A proline sits in a histidine-rich loop of the target, with a nanobody's aromatic side chains gathered around it. The target is a quercetin dioxygenase-like cupin family protein from Streptosporangiaceae. Every structure and binding effect here is computed rather than measured.

Target sequence: MRRSTLAEHGDGISLPGYRVESGGVSTLPPGQISHNRGPHTHPDPEIFLILSGTGRIHLDGEVSGFAAGDVLIVEAGEDHHLEAVTEVVTTWLHLEPAP

Starting nanobody: QWQLVESGGGLVQAGGSLRLSCTASGFTSRTRYIGWYRQTAGNEREWVAAIFRNGITAYADSVKGRFTISRDNAKNTVYLQMNSLKPEDTAVYYCAANAPNELNPMVTDYYWGQGTPVTVSS

Backbone model:
């Protein structure tokens, strides 16, 4: 996983070799777990822009906190899920390989 | 409804080859990829290879150069050509795709096949 903040990306957010394919915004109620069954892995990388709230990201068995302003880039094949501590509003962007 | 059916698994000696097939009923405009995952006993499923809607392929490091994924859109079939097989490749292989109506990526959204077992003997 690559990690940064929105303040660091005034010029844009990118993952080399990829482009945004699709995305949206989701709201997680307090205590909600994103993807609540076994491993959640996929071949497309995913970007979460945390707009509000606090929570934890579980990545390949490691747990770390996140808060509003955080940028979380899940790379291809990483097992991940989000856990809301407060209500969390986040974008989610699915990436695809670019020529 | 939406179904994925794997075939082509079996027993093969190390250094050998197998070709797996995954027949899918209906790709949609929301299908981002079709991929292969594998699971060894006592472990979680791991991603192996994928082909994206734009035709670009991706591989896990453990199989790069040995496995090739391809697609035949006329037959709605994805193939995994597995060459230079090793005992470590022994697993149940699953075909998977993202759900056609994935509106919220925060919930489980995969379709899985039944799996096809592959055994590579030393």
């Amino acid at each position: 996983m690559r990690r940064s903040t929105l303040a660091e990306h005034g010029d844009g957010i990118s993952l080399p070799g990829y482009r945004v394919e699709s995305g949206g915004v989701s709201t997680l109620p307090p205590g909600q777990i994103s993807h609540n069954r076994g491993p959640h892995t996929h071949p497309d990388p995913e970007i979460f822009l945390i707009l509000s709230g606090t929570g934890r990201i579980h990545l390949d068995g490691e747990v770390s906190g996140f808060a509003a302003g955080d940028v979380l880039i899940v790379e291809a094949g990483e097992d991940h899920h989000l856990e809301a501590v407060t209500e969390v509003v986040t974008t989610w962007l699915h990436l695809e390989p670019a020529p | 409804q939406w179904q994925l059916v794997e075939s082509g698994g079996g027993l093969v000696q190390a250094g050998g080859s197998l070709r797996l097939s995954c027949t899918a009923s209906g790709f949609t405009s929301r299908t981002r990829y079709i991929g292969w995952y594998r699971q060894t006993a006592g472990n979680e499923r791991e991603w192996v290879a994928a082909i994206f809607r734009n035709g670009i392929t991706a591989y896990a490091d453990s199989v790069k150069g040995r496995f090739t994924i391809s697609r035949d859109n006329a037959k709605n079939t994805v193939y995994l050509q597995m060459n230079s097989l090793k005992p470590e490749d022994t697993a149940v292989y699953y075909c998977a795709a993202n759900a056609p109506n994935e509106l919220n990526p925060m919930v489980t959204d995969y379709y899985w096949g039944q799996g096809t077992p592959v055994t590579v003997s030393s």

Residues are numbered sequentially along each chain, not by an antibody scheme. That proline is the target's Pro43, and it touches the binder's Tyr33, Trp47, Ala50 and Phe52. The binder's CDR3 loop lays Met106 against a largely hydrophobic patch that includes the target's Leu28 and Phe48. Each variant is built on the best design so far and compared with it, and only improvements are carried forward.

## Variant 1: Tyr33 to Phe

Following Tyr33 to Phe, the nanobody is predicted to bind about as strongly as before. Without its hydroxyl, this CDR1 ring still rests against the target's His42 and Pro43, and it also touches Asp44. The hydroxyl seems to matter little in this setting, and tyrosine stays.

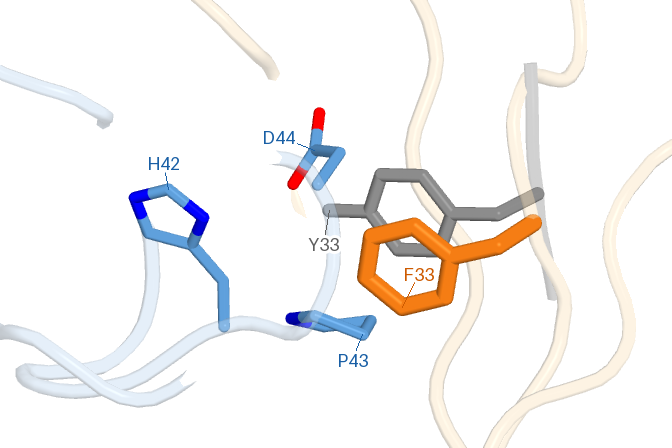
Tyr33 to Phe, with the old side chain in gray, the new one in orange and the target's His42, Pro43 and Asp44 in blue. The close-ups each come from a single predicted structure, whose polar contacts are dashed; the text counts only contacts that most of the models share.

## Variant 2: Phe52 to Thr

The verdict on Phe52 to Thr is reduced predicted binding. In CDR2, phenylalanine spans the target's Pro43, Asp44 and Pro97, whereas threonine cannot be placed with confidence. A small polar side chain is probably a poor substitute for a ring that reaches both prolines.

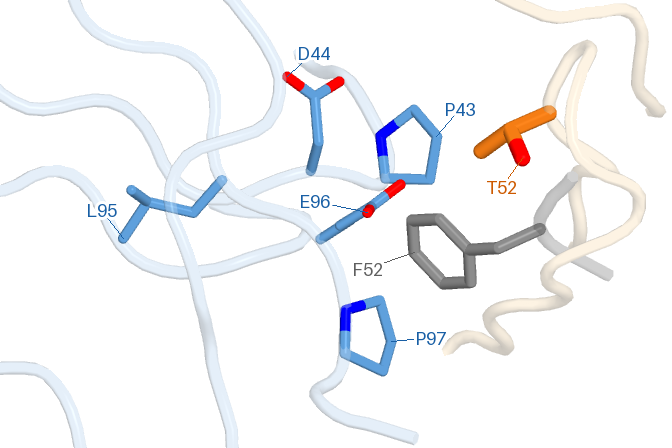
Phe52 to Thr, with the target's Pro43, Asp44 and Pro97.

## Variant 3: Asn54 to Trp

With Asn54 to Trp, predicted binding more or less stays put. This CDR2 residue trades a hydrogen bond to the backbone of the target's Pro97 for packing against Arg19. Elsewhere, the binder's Arg32 switches its salt bridge from the target's Asp44 to Glu21. Gains and losses may cancel, and asparagine stays.

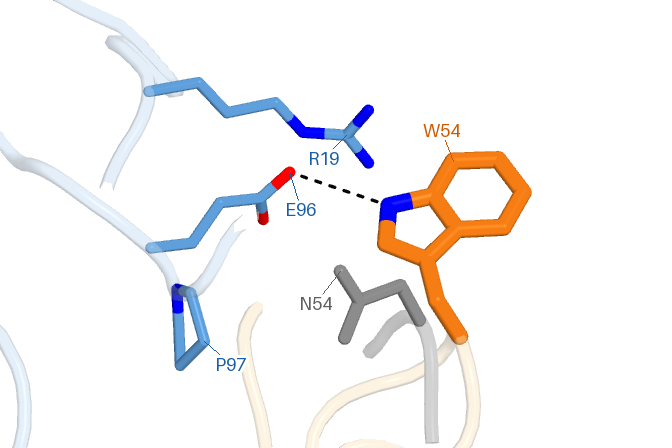
Asn54 to Trp, with the target's Arg19, Glu96 and Pro97.

## Variant 4: Val107 to Glu

Once Val107 to Glu is in place, the nanobody is predicted to bind more tightly. In CDR3, valine only grazes the target's His35, while glutamate hydrogen-bonds to both its backbone and its side chain. The longer, polar residue appears to suit this loop. The binder's Arg32 also moves its salt bridge from the target's Asp44 to Glu21. Glu107 is carried forward.

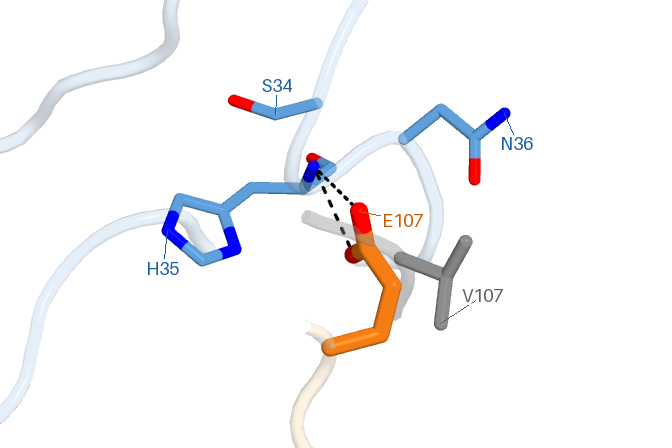
Val107 to Glu, with the target's Ser34, His35 and Asn36.

## Variant 5: Arg32 to Thr and Phe52 to Ile

Following Arg32 to Thr and Phe52 to Ile, the nanobody is predicted to bind far more weakly. Before the change, Arg32 in CDR1 forms a salt bridge with the target's Glu21 and touches His94, while the binder's Phe52 covers the target's Pro43, Asp44 and Pro97. Neither replacement has a reliable modelled position. Losing the charge, the ring or both could be responsible.

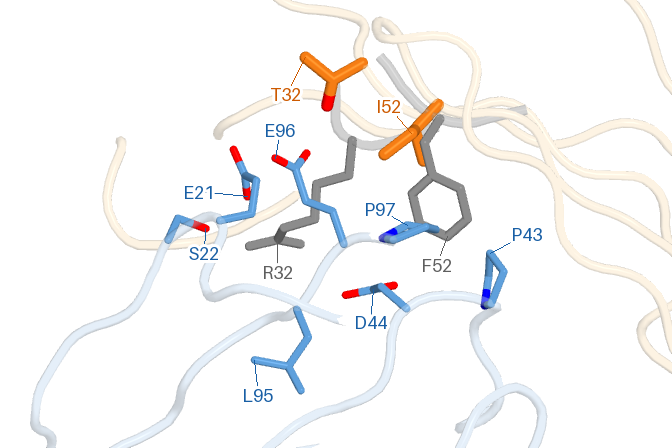
Arg32 to Thr and Phe52 to Ile, laid onto the earlier design's pose, with the target's Glu21, Pro43, Asp44 and Pro97.

## Variant 6: Pro105 to Gly and Tyr110 to Asp

The verdict on Pro105 to Gly with Tyr110 to Asp is greatly improved predicted binding. Both sit in CDR3. Position 105 gives up packing on the target's Trp92 and makes a backbone hydrogen bond to His94, perhaps helped by glycine's flexibility. Position 110 exchanges a hydrogen bond to the backbone of the target's Thr41 for a salt bridge with Arg37 and a hydrogen bond to His40.

The binder's Arg32 also regains its salt bridge to the target's Asp44, though it now lies near the like charge of Arg37. Both mutations are carried forward, and the credit cannot be divided between them.

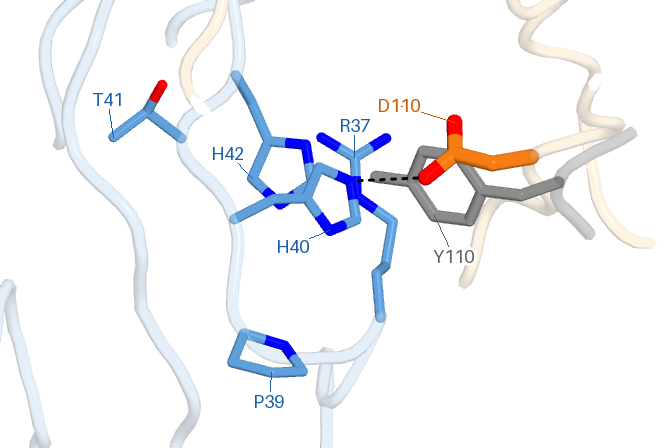
Tyr110 to Asp, with the target's Arg37, His40 and Thr41.

## Variant 7: Gly105 to Tyr and Asp110 to Asn

With Gly105 to Tyr and Asp110 to Asn, predicted binding goes down. Tyrosine leans on the target's Trp92 but loses the backbone bond to His94. Neutral asparagine gives up the target's Arg37 and His40 and only brushes Pro39. The binder's Asp109 picks up a salt bridge to the target's Arg37, apparently without making up the difference.

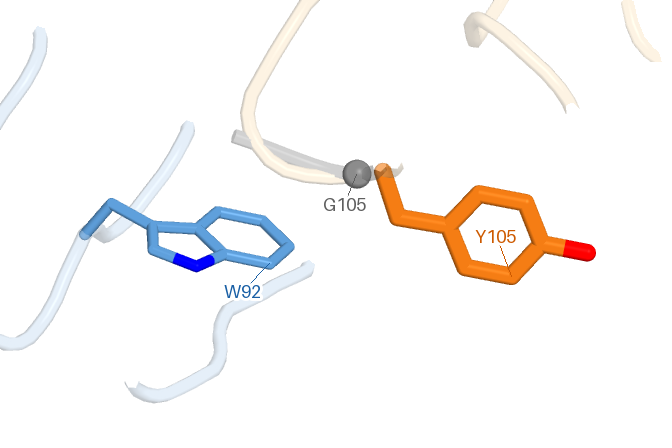
Gly105 to Tyr, with the target's Trp92.

## Variant 8: Arg32 to Thr and Glu107 to Tyr

Once Arg32 to Thr and Glu107 to Tyr are made, the nanobody is expected to bind far more loosely. The pair removes the arginine that bridges the target's Glu21 and Asp44, along with the glutamate that bonds to the backbone of its His35. Neither new residue can be placed reliably, and either loss could explain the drop.

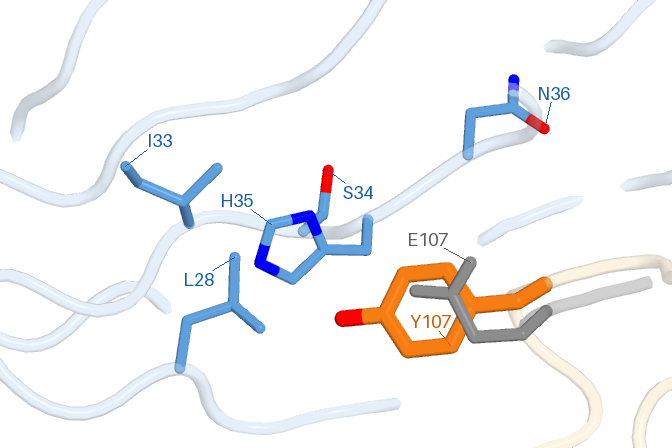
Glu107 to Tyr, with the target's Ser34, His35 and Asn36.

## Variant 9: Gly105 to Asn

Following Gly105 to Asn, the nanobody is predicted to bind more weakly. Asparagine keeps the backbone bond to the target's His94 and adds packing on Trp92, but the binder's neighboring Met106 loses touch with the target's Leu28 and Ser34. A side chain here may nudge CDR3 out of its best fit.

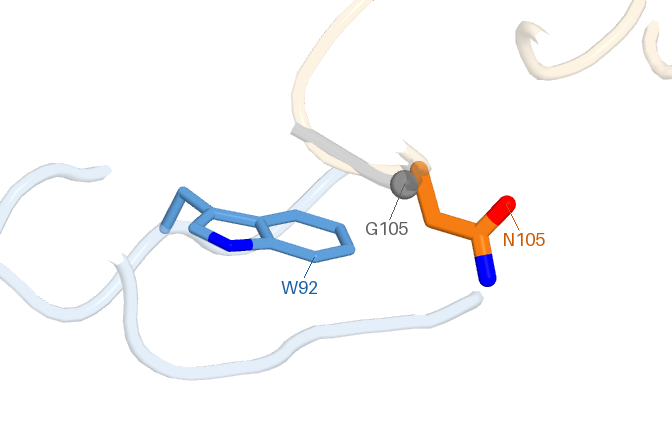
Gly105 to Asn, with the target's Trp92.

## Variant 10: Tyr33 to Arg

The verdict on Tyr33 to Arg is sharply reduced predicted binding. In the best design so far, tyrosine lies against the target's Pro43 and Asp44 and hydrogen-bonds to Arg37 and Asp44. Arginine keeps the proline contact and forms a salt bridge with that aspartate, but framework contacts with the target's Pro39 and His40 are lost. The new charge pair seems unable to replace an aromatic ring.

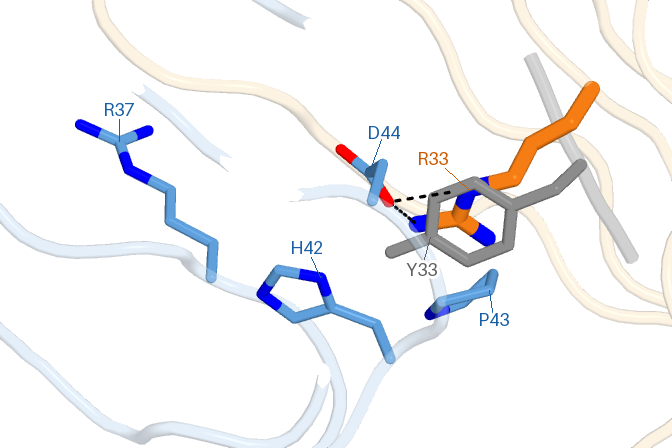
Tyr33 to Arg, with the target's Arg37, Pro43 and Asp44.

## Variant 11: Tyr33 to Phe

With Tyr33 to Phe, predicted binding goes up. The ring still covers the target's Pro43 and Asp44, but the hydrogen bonds to Arg37 and Asp44 go, as does a salt bridge from the binder's Arg53 to the target's Glu21. These contacts do not explain the gain. The same mutation makes little difference in the starting design, so its value appears to depend on the changes in CDR3. Phe33 is carried forward.

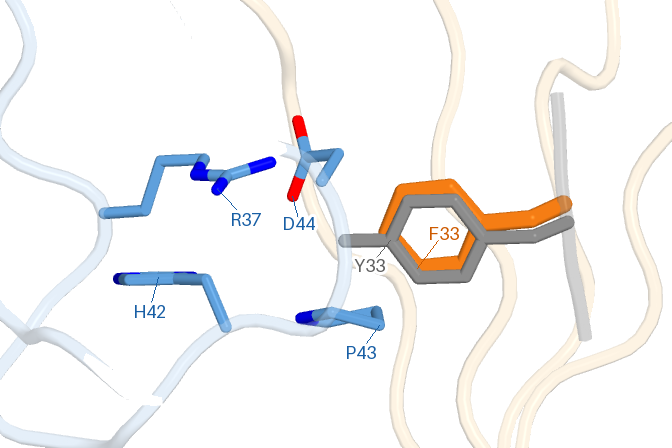
Tyr33 to Phe, with the target's Arg37, His42, Pro43 and Asp44.

## Variant 12: Ala50 to His

Once Ala50 to His is in place, the nanobody is predicted to bind far more loosely. This CDR2 alanine sets its methyl group directly against the target's Pro43, while histidine has no clear modelled position. There is probably too little room for a ring.

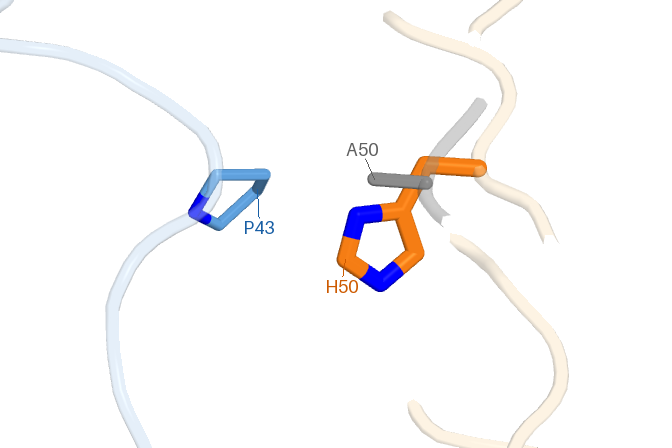
Ala50 to His, with the target's Pro43.

## Variant 13: Glu107 to Asp

Following Glu107 to Asp, the nanobody is predicted to bind much more weakly. Glutamate lies along the target's Ser34 and His35 and bonds to the histidine's backbone. Aspartate, with the same charge but one carbon fewer, cannot be placed with confidence. This suggests that charge alone is not enough and that reach matters.

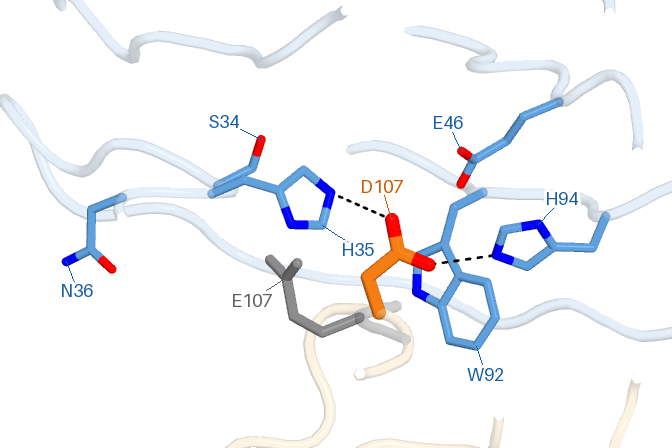
Glu107 to Asp, with the target's Ser34, His35 and Asn36.

## Variant 14: Ala50 to Met and Met106 to Val

The verdict on Ala50 to Met with Met106 to Val is greatly reduced predicted binding. One mutation adds bulk beside the target's Pro43, and the other shortens the side chain that reaches its Leu28, Phe48 and Trp92. The placement of both is uncertain. Crowding at one site and a gap at the other are plausible, but cannot be told apart.

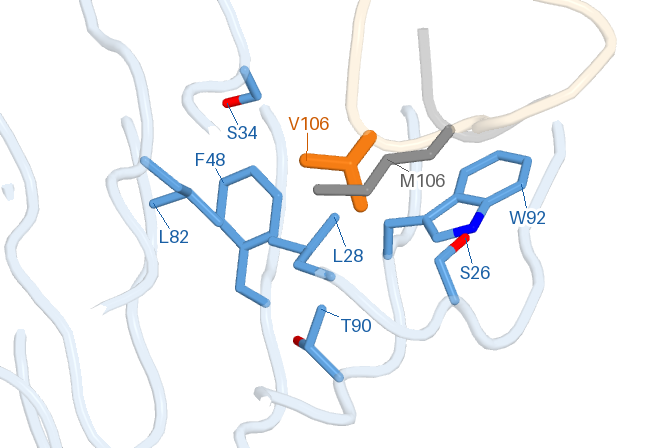
Met106 to Val, with the target's Leu28, Phe48 and Trp92.

## Variant 15: Asn54 to Asp and Asn98 to Asp

With Asn54 to Asp and Asn98 to Asp, predicted binding falls steeply. The binder's Asn54 bonds to the backbone of the target's Pro97, while Asn98 in CDR3 only skims the target's Arg37. Neither aspartate is placed reliably. Aspartate lacks the amide that can donate a hydrogen bond to a backbone carbonyl, which may matter at position 54, though the pair does not isolate it.

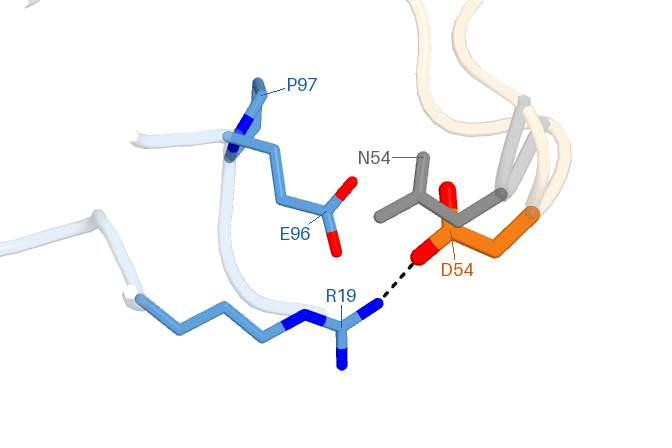
Asn54 to Asp, with the target's Arg19, Glu96 and Pro97.

## Variant 16: Asn54 to Trp and Glu107 to Phe

Once Asn54 to Trp and Glu107 to Phe are made, the nanobody is expected to bind much more loosely. Tryptophan loses the bond to the target's Pro97 and only grazes Arg19 and Glu96. Phenylalanine still lies on the target's Ser34 and His35, but its ring cannot make glutamate's hydrogen bond. Since Asn54 to Trp alone is about neutral in the starting design, suspicion falls on position 107, although the background has changed.

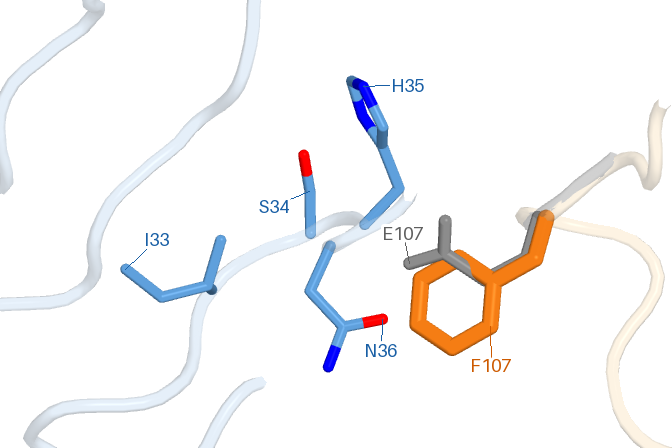
Glu107 to Phe, with the target's Ile33, Ser34, His35 and Asn36.

## Variant 17: Arg32 to Tyr

Following Arg32 to Tyr, the nanobody is predicted to bind far more weakly. Arginine pairs with the target's Glu21 and Asp44, whereas uncharged tyrosine has no dependable modelled position. Those salt bridges seem to outweigh any repulsion from the target's Arg37, which also fits both variants with threonine here.

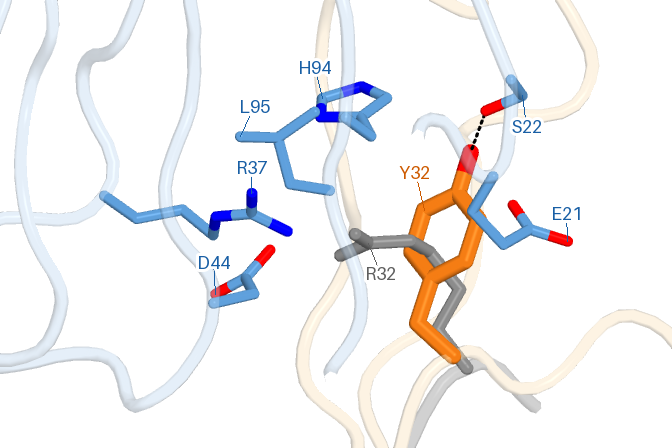
Arg32 to Tyr, with the target's Glu21, Arg37 and Asp44.

## Variant 18: Asn54 to Asp and Asp110 to Leu

The verdict on Asn54 to Asp with Asp110 to Leu is much reduced predicted binding. The binder loses both the amide that bonds to the target's Pro97 and the carboxylate that engages its Arg37 and His40. Neither replacement can be positioned with confidence, and either could account for the decline.

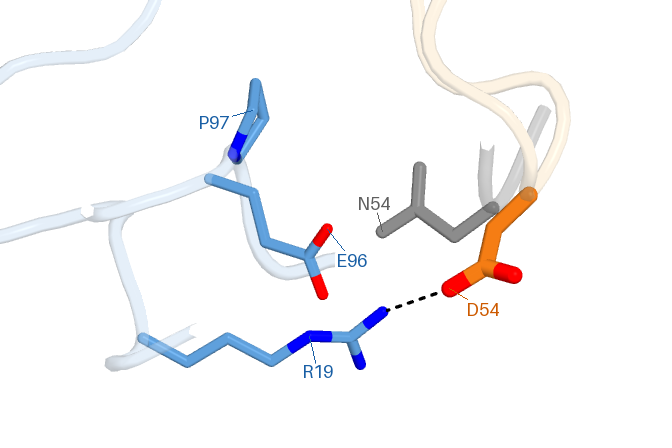
Asn54 to Asp, with the target's Arg19, Glu96 and Pro97.

## Variant 19: Met106 to Asp

With Met106 to Asp, predicted binding drops a long way. Methionine nestles against the target's Leu28, Phe48 and Trp92, and its backbone bonds to His35 and His94. Aspartate makes only a backbone hydrogen bond to the target's Trp92, and framework contacts with its Pro39, His40 and Thr41 are lost too. A short, charged side chain is probably ill suited to this hydrophobic patch.

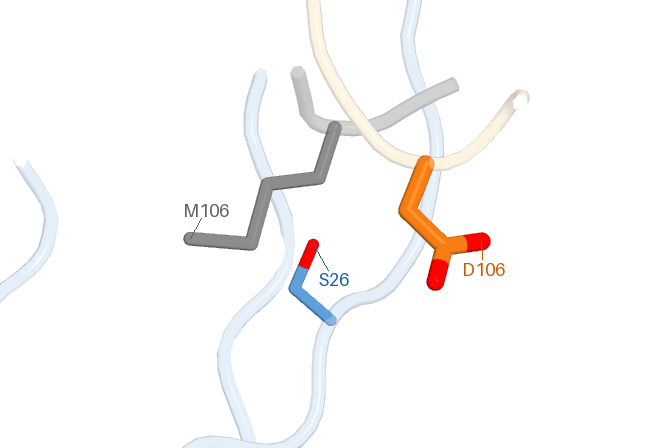
Met106 to Asp, with the old binder laid onto the new pose and the target's Ser26 drawn.

## The best design overall

Variant 11 ranks highest and is predicted to bind far better than the start, with moderate confidence in its modelled interface. It carries Tyr33 to Phe, Pro105 to Gly, Val107 to Glu and Tyr110 to Asp.

Final nanobody: QWQLVESGGGLVQAGGSLRLSCTASGFTSRTRFIGWYRQTAGNEREWVAAIFRNGITAYADSVKGRFTISRDNAKNTVYLQMNSLKPEDTAVYYCAANAPNELNGMETDDYWGQGTPVTVSS

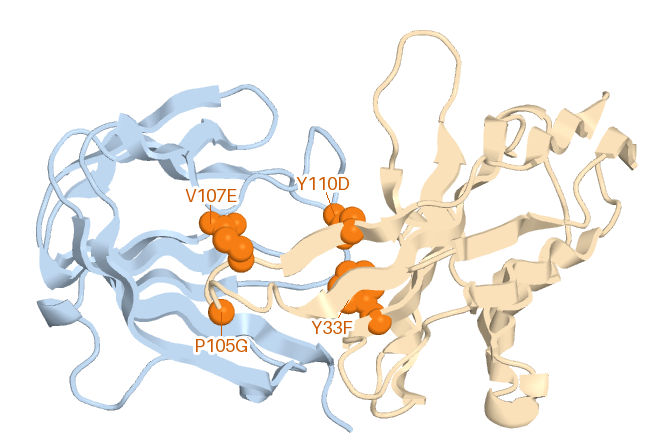
The whole final complex, with the target in pale blue, the binder in pale orange and the side chains that differ from the start as orange spheres.

## What this target wants

Around the target's Pro43, the predictions favor aromatic rings at binder positions 33 and 52, with phenylalanine the best of those tried, and a small alanine at 50. They favor arginine at 32, between the target's acidic Glu21 and Asp44.

In CDR3, they favor glycine at 105, hydrophobic methionine at 106, and glutamate at 107 to reach the backbone of the target's His35. Aspartate at 110 complements the target's Arg37, though it is only tested in paired mutations. Back in CDR2, asparagine at 54 suits the backbone of the target's Pro97, but the case for it is less firm.

The predictions argue against bulk at binder position 50, losing the ring at 33 or 52, removing the charge at 32, putting an acid at 106 and shortening the one at 107. An added contact is no guarantee either: a salt bridge from position 33 and extra packing from position 105 both come with weaker predicted binding.